# Pairing with the strands of MEMO1

The target, a segment of the protein MEMO1, poses a problem of mixed chemistry. Its strands offer backbone amides and carbonyls that need hydrogen-bond partners, while hydrophobic side chains lie close to arginines, histidines and acids. A binder must accommodate all of these within one fold. Every structure here is modelled, and each gain, loss or tie in binding is computed rather than measured.

Target sequence: MSNRGNCRDAKHAGAWYSASGAQLNAQLEGWLSHAHSSFRPARAIIAPHAGYTYCGACAAHAYKQVDPTVTRRVFILGPSHHVALSRCALSPAEIYKTPLYDLRIDQKVYAELGKTGMFDRMTQKTDLDEHSIEMHLPYTAKAMER

Starting minibinder, 72 residues: MELIPIMATAKSITDLIPFLDEDDDDDLIVISADSGKEAKRIVKALLSGAKSIRTRNVYRNGKRVDFDDLDD

Structure prediction before any mutation:
């Protein structure tokens, strides 16, 4: 058995974006090539969480502003569509998987956030069912690659 | 790079900015928005203390739009 309790699978791969790393990479490169880097390095971007055939070209204008030579930590803030939260919630996973490469969750920052008492831990099911953060993972992986 | 995913309520997104908006320029905040109206509300809240936080891009109804152009 794989140690999948620490990983969040790419649940929407093959449906909302390509499950083929090669195809996904080529799509992201194509979309990013048409965007300008006028606001590099961005401290914040705002982008939609819809399927990539629908929003991929548009989202490139935000993601082109990411400078991987400067940025080291990426905070992704996403709303809950399926579960009513009373507090912000942190993932129970250590790794978020994408078709491009795995993204590690900063456990030191998570521990610091946990100490504030302002955050809950979401269940594995809640994490997996929510697309709002997942839809940013392939673009984040692409924008931050070497 | 290190990822910090946070599932937030609509109200709590703006409350998180003081914890994330340090003077350290190696942090990036990605705000996931449902719609242009939501994005506009988030941008207005962020401008209270950080005028450099902008992005342009929301896709709606099969055509490209900018966040600044979304009023409905």
């Amino acid at each position: 058995m794989s140690n999948r309790g620490n990983c969040r699978d790419a649940k929407h791969a093959g449906a909302w974006y390509s499950a083929s790393g090669a195809q996904l990479n080529a799509q992201l490169e194509g979309w990013l090539s048409h965007a300008h880097s006028s606001f590099r390095p961005a401290r914040a971007i705002i982008a939609p969480h819809a399927g990539y055939t629908y929003c991929g070209a548009c989202a490139a204008h935000a993601y082109k502003q990411v400078d991987p030579t400067v940025t080291r930590r990426v905070f992704i803030l996403g709303p809950s569509h399926h579960v009513a939260l009373s507090r912000c919630a942190l993932s129970p996973a250590e790794i978020y998987k994408t078709p491009l490469y795995d993204l590690r969750i900063d456990q030191k920052v998570y521990a610091e956030l946990g100490k504030t008492g302002m955050f809950d831990r979401m269940t594995q099911k809640t994490d997996l069912d929510e697309h709002s953060i997942e839809m940013h993972l392939p673009y984040t992986a692409k924008a931050m690659e070497r | 790079m290190e990822l910090i995913p946070i599932m937030a309520t609509a109200k709590s997104i703006t409350d998180l900015i003081p914890f994330l908006d340090e003077d350290d320029d190696d942090d990036l905040i990605v705000i996931s928005a449902d719609s242009g109206k939501e994005a506009k509300r988030i941008v207005k809240a962020l401008l209270s203390g950080a005028k450099s936080i902008r992005t342009r891009n929301v896709y709606r109804n099969g055509k490209r739009v900018d966040f600044d152009d979304l009023d409905d």

The binder's first strand, Glu2 through Met7, pairs with the target's backbone from Arg72 to Gly78. Its second, Asp27 through Ala33, runs between that segment and the target strand carrying Ile45. Each variant is made from the incumbent, the best design so far, and compared with it. Mutations are always in the binder, and target residues are identified as such.

## The strands and their adjoining loops

Carrying Asp26 to Gly and Thr55 to Asn, the binder is predicted to bind like the starting design. Glycine, just before the second strand, keeps the backbone hydrogen bonds to the target's Arg72 and Arg73 but gives up a salt bridge to the former. The binder's Asp24 takes over that bridge, which may explain the tie. Asn55, in the third helix, only grazes target Arg43. Neither mutation is kept.

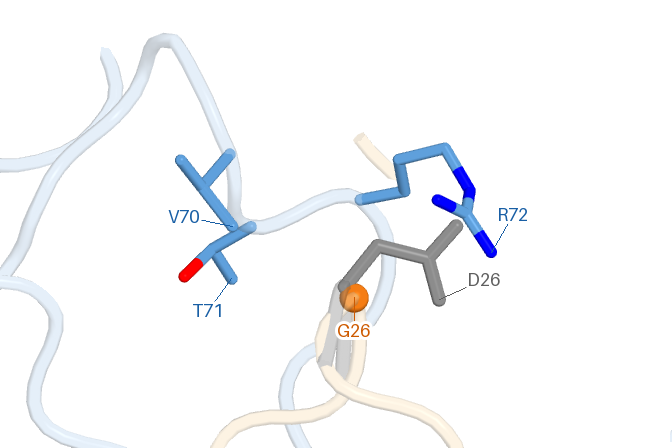
Asp26 to Gly beside target Val70, Thr71 and Arg72, with the old side chain gray, the new one orange and the target's residues blue. Throughout, dashed lines are the polar contacts of just the one model drawn; the description keeps to bonds found in a majority of the models.

Met7 to His with Asn57 to Ser leaves predicted affinity about as it is. Methionine lies against the target's Ser80, Leu85, Met122, Thr126 and Glu130. Histidine keeps part of this packing, reaches target Ile133 and hydrogen-bonds to target Asp127, apparently an even trade. Loop position 57 has no lasting contact in either form. The starting design stays.

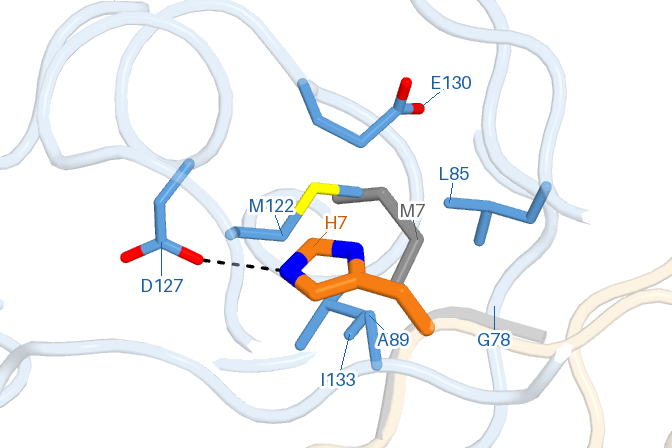
Met7 to His among target Leu85, Met122, Asp127, Glu130 and Ile133.

Under Asn57 to Tyr and Tyr59 to Ile, interaction with the target is expected to be essentially unaffected. Both loop positions were previously unengaged. Tyr57 merely brushes target Ala44, whereas Ile59 meets the target's Phe39, Ile45, Ala62 and Gln65 and makes backbone hydrogen bonds to its Ala44 and Ile46. The contacts do not explain why this brings no gain, and the variant is set aside.

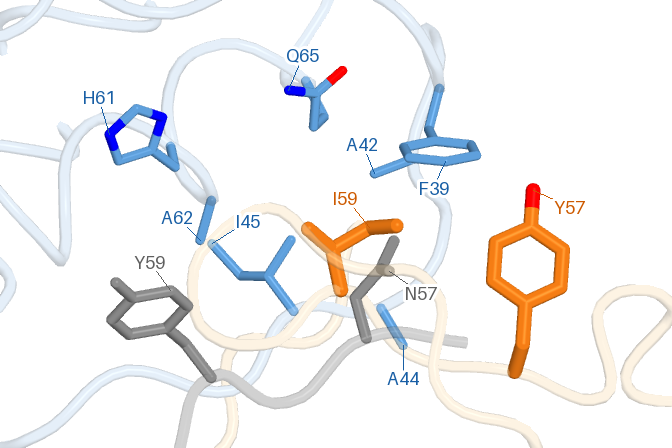
Tyr59 to Ile and Asn57 to Tyr near target Phe39, Ala44, Ile45, Ala62 and Gln65, with the old binder laid onto the new pose.

The modelled interface after Asp27 to Tyr, Val30 to Ile and Tyr59 to Ile is plausibly more stable. In the second strand, Tyr27 surrenders a salt bridge to target Arg73 but still rests on that residue and target Phe75, adding packing and a backbone hydrogen bond to target Arg43. Ile30, larger than valine by a methylene, extends its reach to target Tyr63 and Val74. Ile59 engages much as in the previous variant. Since that variant only tied, the strand mutations may supply the gain, though none is isolated. All three are carried forward.

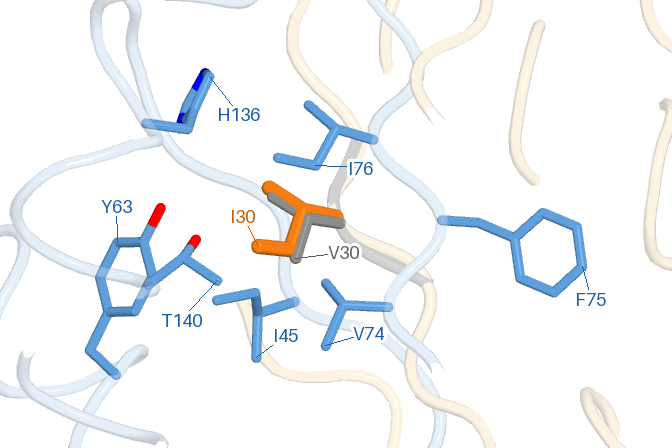
Val30 to Ile among target Ile45, Tyr63, Val74, Ile76 and His136.

## The helical flanks and the amino-terminal strand

The thing to know about Phe19 to Lys with Val43 to Tyr is that it weakens the predicted interaction. Phe19, in the first helix, covers the target's Glu112, Leu113 and Thr116, while lysine leaves this patch for target Met118. In the second helix, Val43 sits against target Ile46, which tyrosine scarcely reaches. Lost nonpolar packing at either site could be responsible, and the incumbent stands.

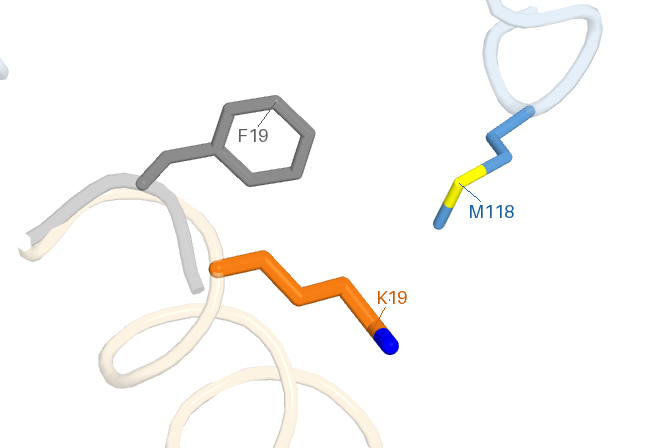
Phe19 to Lys near target Met118, with the old binder laid onto the new pose.

Consider Glu2 to Arg together with Ile31 to Val. The pair is predicted to help binding. Glu2 held a negative charge close to the target's Asp106. Arginine removes that opposition and lies along target Arg104 and Asp106, with the backbone pairing intact. Val31 also keeps its strand hydrogen bonds, though here it loses packing against target Ile46. Relief of repulsion is the likelier cause, but the mutations are tested only together, and both enter the incumbent.

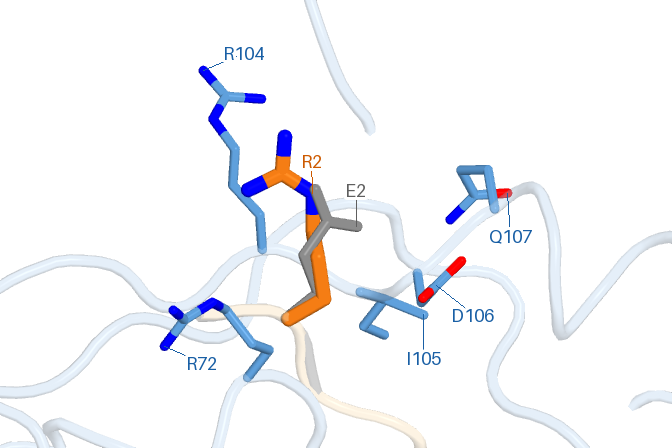
Glu2 to Arg beside target Arg72, Arg104 and Asp106.

Carrying Leu3 to Phe and Asp34 to Asn, the binder is predicted to bind worse than the incumbent. Leu3 fits among the target's Val74, Ile76, Tyr96 and Leu137. Phenylalanine trades target Val74 for the stretch from Leu103 to Ile105 and loses a backbone hydrogen bond to target Arg104, suggesting that the ring disturbs the strand. In the loop after the second strand, Asn34 still bonds to target His49 but no longer to target His81. Neither mutation is retained.

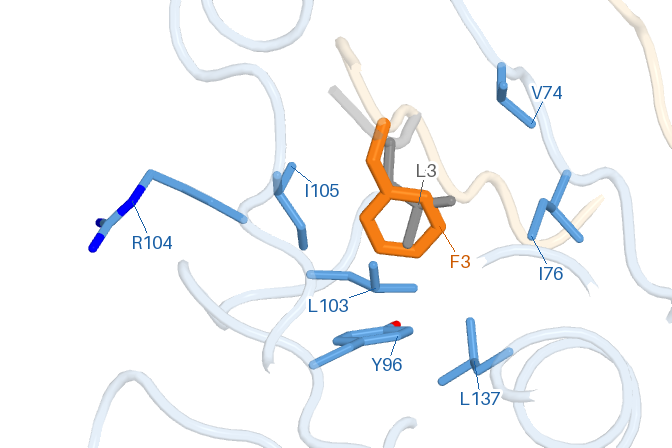
Leu3 to Phe among target Val74, Ile76, Tyr96, Leu103 and Leu137.

Ile4 to Trp with Ile6 to Val weakens computed affinity. Both first-strand positions keep their backbone pairing. Tryptophan gains a hydrogen bond to target Asp106 but loses contact with target Tyr110, while valine touches target Leu77 and Cys88 as isoleucine did. The binder's Leu3 also parts from target Leu137, and its Leu16 from target Leu77, so the altered side-chain volumes may unsettle neighbouring packing. The incumbent remains.

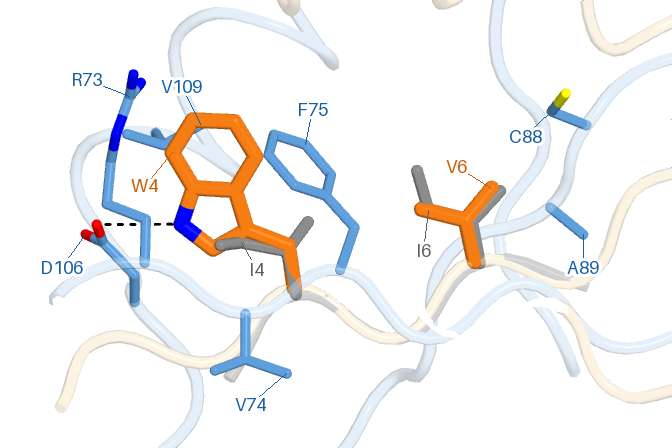
Ile4 to Trp and Ile6 to Val near target Arg73, Phe75, Cys88, Asp106 and Val109.

## The rim of the paired strands

Under Met1 to Glu and Asn57 to Asp, interaction is expected to be disfavoured. Met1 lies on the target's Val74 and Met144, a nonpolar surface ill suited to a carboxylate, and glutamate makes only glancing contacts. Asn57, unengaged at the start, now rests on target Phe39 and hydrogen-bonds to its backbone. Aspartate keeps the main-chain pairing with target Arg43 and Ala44 but loses that phenylalanine, perhaps because its side chain cannot donate a hydrogen bond. The variant is dropped.

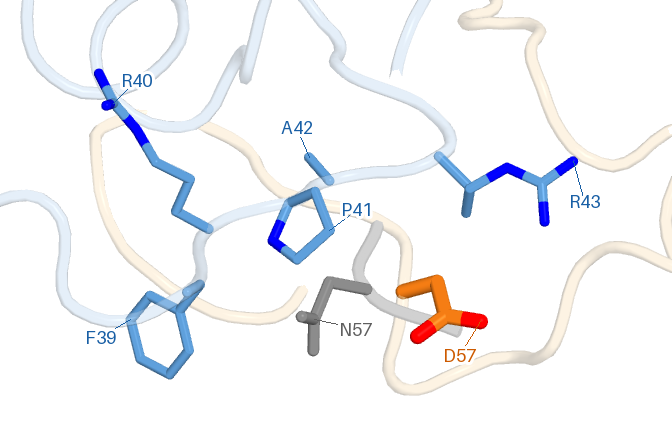
Asn57 to Asp beside the target loop from Phe39 to Arg43.

The modelled interface after Leu46 to Met and Asn61 to Thr is plausibly far less stable. In the second helix, position 46 exchanges a faint contact with target Leu77 for one with target Ala44. Loop position 61 skims target Cys58 and Ala62 before and after. Elsewhere, Asn57 loses its bond to target Phe39 and Leu16 leaves target Phe75. The direct contacts do not account for so large a decline, and neither mutation is kept.

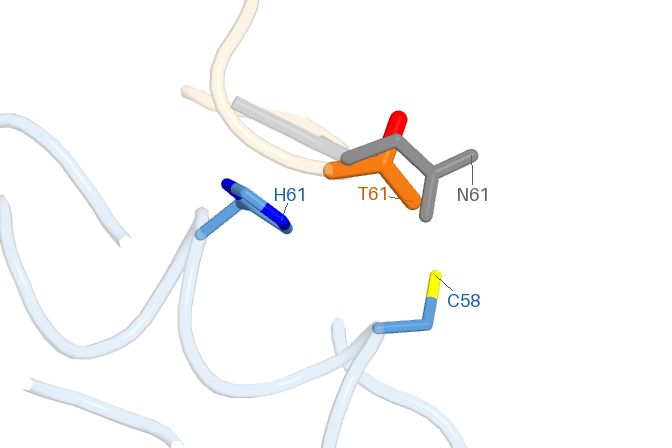
Asn61 to Thr near target Cys58 and His61.

The main point about Met1 to Ile with Leu20 to Tyr is that it greatly weakens the predicted interaction. Isoleucine preserves the contacts with target Val74 and Met144 and adds target Leu103. Leu20, in the first helix, rested on target Phe75, but tyrosine finds no stable partner, and Leu16 leaves the same ring. Poorer coverage of this aromatic surface is a reasonable inference, although the branched residue at position 1 may contribute. The incumbent is unchanged.

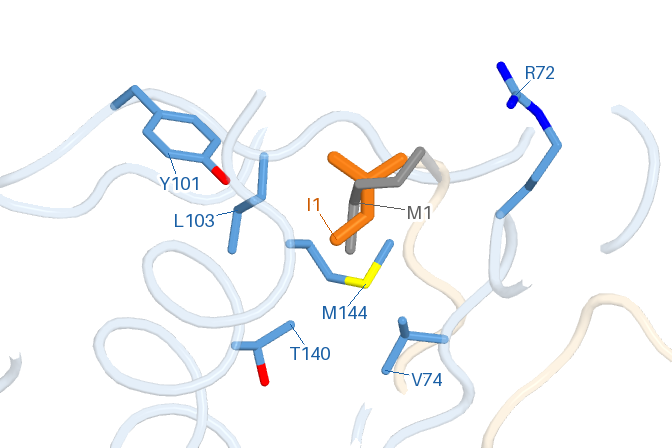
Met1 to Ile among target Val74, Leu103, Thr140 and Met144.

Consider Ala33 to Ser together with Ile53 to Leu. This pair is predicted to help binding. At the end of the second strand, alanine only brushed the target's His49 and Pro79. Serine forms hydrogen bonds with target Ala47 and His49, using both backbone and hydroxyl, and so appears to secure the end of the pairing. In the third helix, Leu53 settles against target Arg43, where isoleucine had no consistent contact. Either could provide the gain, and both are carried forward.

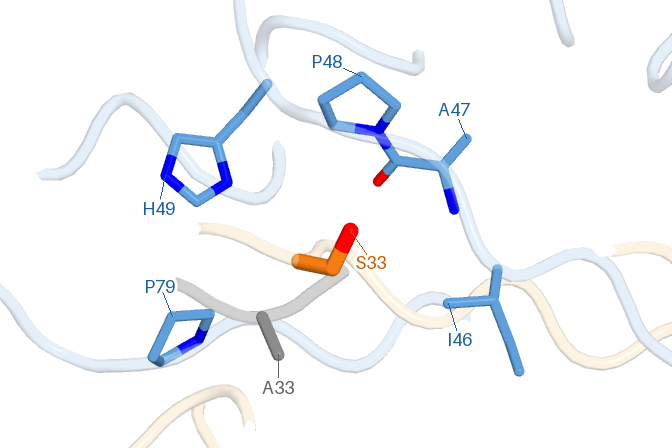
Ala33 to Ser beside target Ala47, Pro48, His49 and Pro79.

## Around the target's Arg43

Carrying Arg56 to Ala and Arg60 to Met, the binder is predicted to bind worse than the incumbent. Alanine removes a like charge beside target Arg43 while still touching it, and Met60 lies on target Ile46 as arginine did. These loop contacts offer no explanation, although the binder's Thr9 does lose target Leu85 and Arg87. Removing an apparent repulsion is evidently no guarantee of improvement, and both arginines stay.

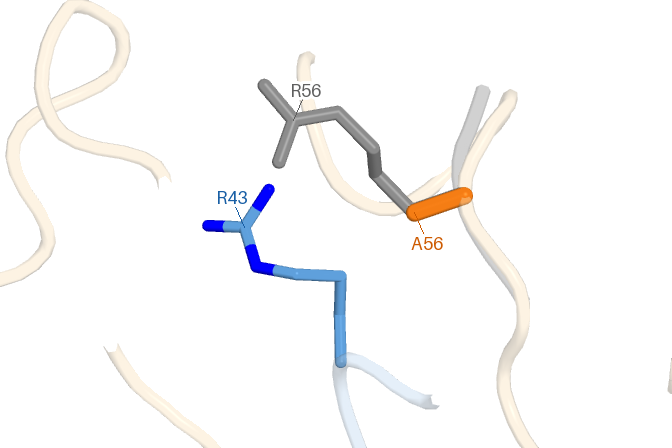
Arg56 to Ala beside target Arg43.

Asp24 to Trp with Asn57 to Met sharply weakens computed affinity. Asp24 made a salt bridge to target Arg73 and a backbone hydrogen bond to target Arg43, which tryptophan replaces with packing on the target's Arg73, Phe75 and Val109. Met57 still touches target Phe39 but forfeits asparagine's hydrogen bonds to the target backbone at Phe39, Pro41, Arg43 and Ala44. Nonpolar contact seems a poor substitute for directional bonds in one or both loops. The variant is discarded.

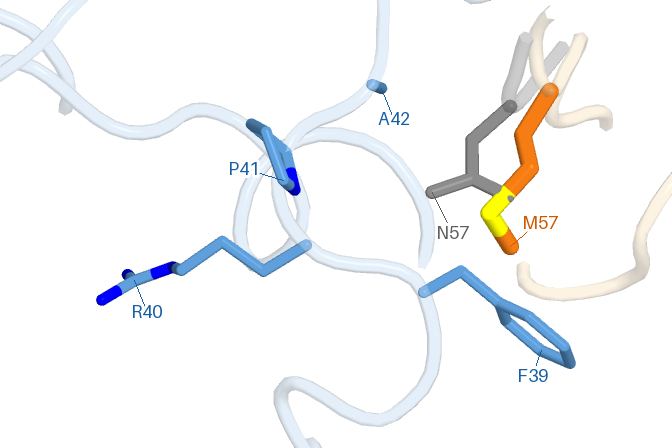
Asn57 to Met beside target Phe39, Arg40, Pro41 and Ala42.

Under Val43 to Gly and Arg56 to Ala, interaction is expected to be disfavoured. Glycine abandons valine's contact with target Ile46 and may also loosen the second helix. Ala56 again touches target Arg43 without the like charge. Both replacements tried for Val43 reduce its packing, but both variants containing Ala56 also decline, so the cause cannot be assigned. The incumbent holds.

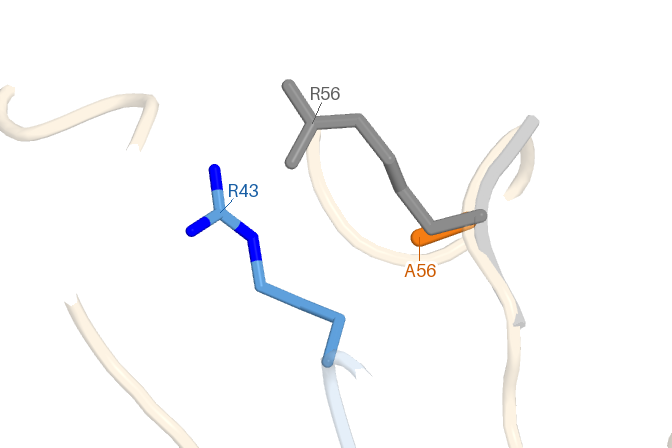
Arg56 to Ala, shown with the target's Arg43.

## The pocket around the binder's Met7

The modelled interface after Met7 to Leu, Asp23 to Gln and Asp25 to Lys is plausibly less stable. Leucine keeps the backbone bond to target Ala89 and gains target Ile133, but loses target Leu85 and Thr126. At loop positions that had little or no contact, Gln23 hydrogen-bonds to target Arg73 and the backbone of Lys25 to target Arg43. Poorer pocket fit, or the loss of negative charge near these arginines, may outweigh the new bonds. None of the mutations is kept.

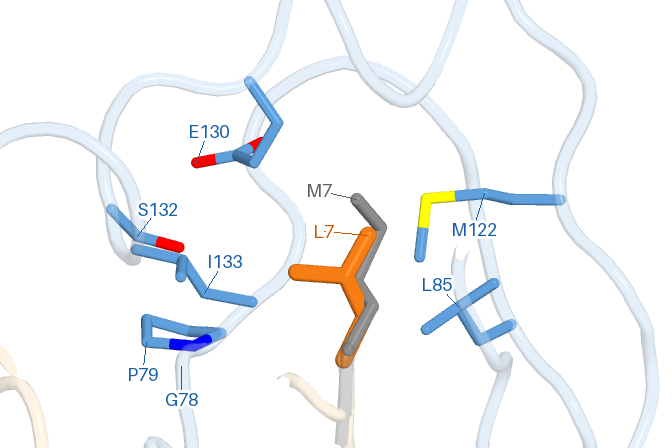
Met7 to Leu among target Leu85, Met122, Glu130 and Ile133.

What matters about Met7 to Leu with Leu16 to Val is that it weakens the predicted interaction. Leu7 again gains target Ile133 and loses target Thr126, this time along with target Ser80. In the first helix, the shorter Val16 keeps target Phe119 but no longer reaches target Leu77. The repeated decline suggests that branched leucine suits the pocket less well than flexible methionine, though it is never tested alone. The incumbent is retained.

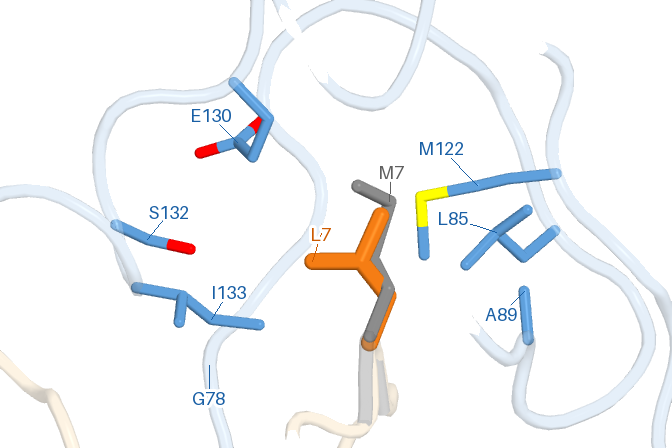
Met7 to Leu near target Leu85, Ala89, Met122, Glu130 and Ile133.

## The interface as a whole

The best design combines Glu2 to Arg, Asp27 to Tyr, Val30 to Ile, Ile31 to Val, Ala33 to Ser, Ile53 to Leu and Tyr59 to Ile. It is predicted to bind far better than the starting design, and its interface is modelled with confidence.

Final sequence: MRLIPIMATAKSITDLIPFLDEDDDDYLIIVSSDSGKEAKRIVKALLSGAKSLRTRNVIRNGKRVDFDDLDD

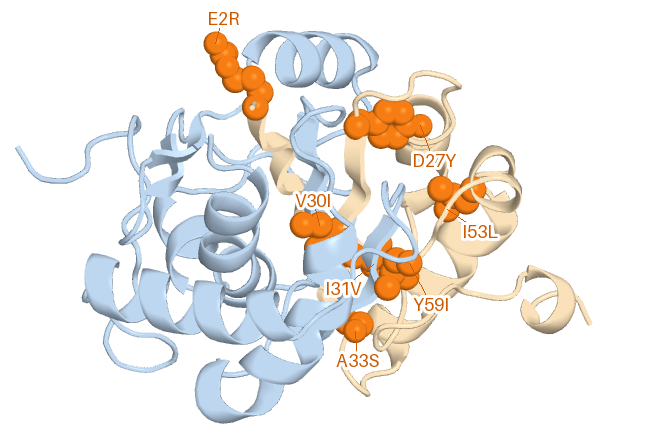
The final complex, with the target pale blue, the binder pale orange and the side chains that differ from the start as orange spheres.

The predictions favour a binder whose two strands pair fully with the target's backbone. Because the mutations come in groups, individual preferences remain inferences. The first strand does best with arginine in place of an acid at position 2, near target Asp106, with medium aliphatic side chains at 3, 4 and 6, and with methionine at 7, where histidine also appears tolerable. The second favours tyrosine at 27, isoleucine at 30, and hydrogen-bonding Ser32, Ser33 and Asp34 near target His49.

Around the strands, the predictions favour nonpolar cover from the binder's Met1, Leu16, Phe19, Leu20, Val43, Leu53 and Ile59, with Asp24 and Asn57 as polar anchors. They argue against bulky rings at 3 and 4, charges at 1 and 19, tyrosine at 20 or 43, and hydrophobic replacement of the anchors. They also favour leaving Leu46, Arg56, Arg60 and Asn61 in place, even though the direct contacts of these binder residues do not show why.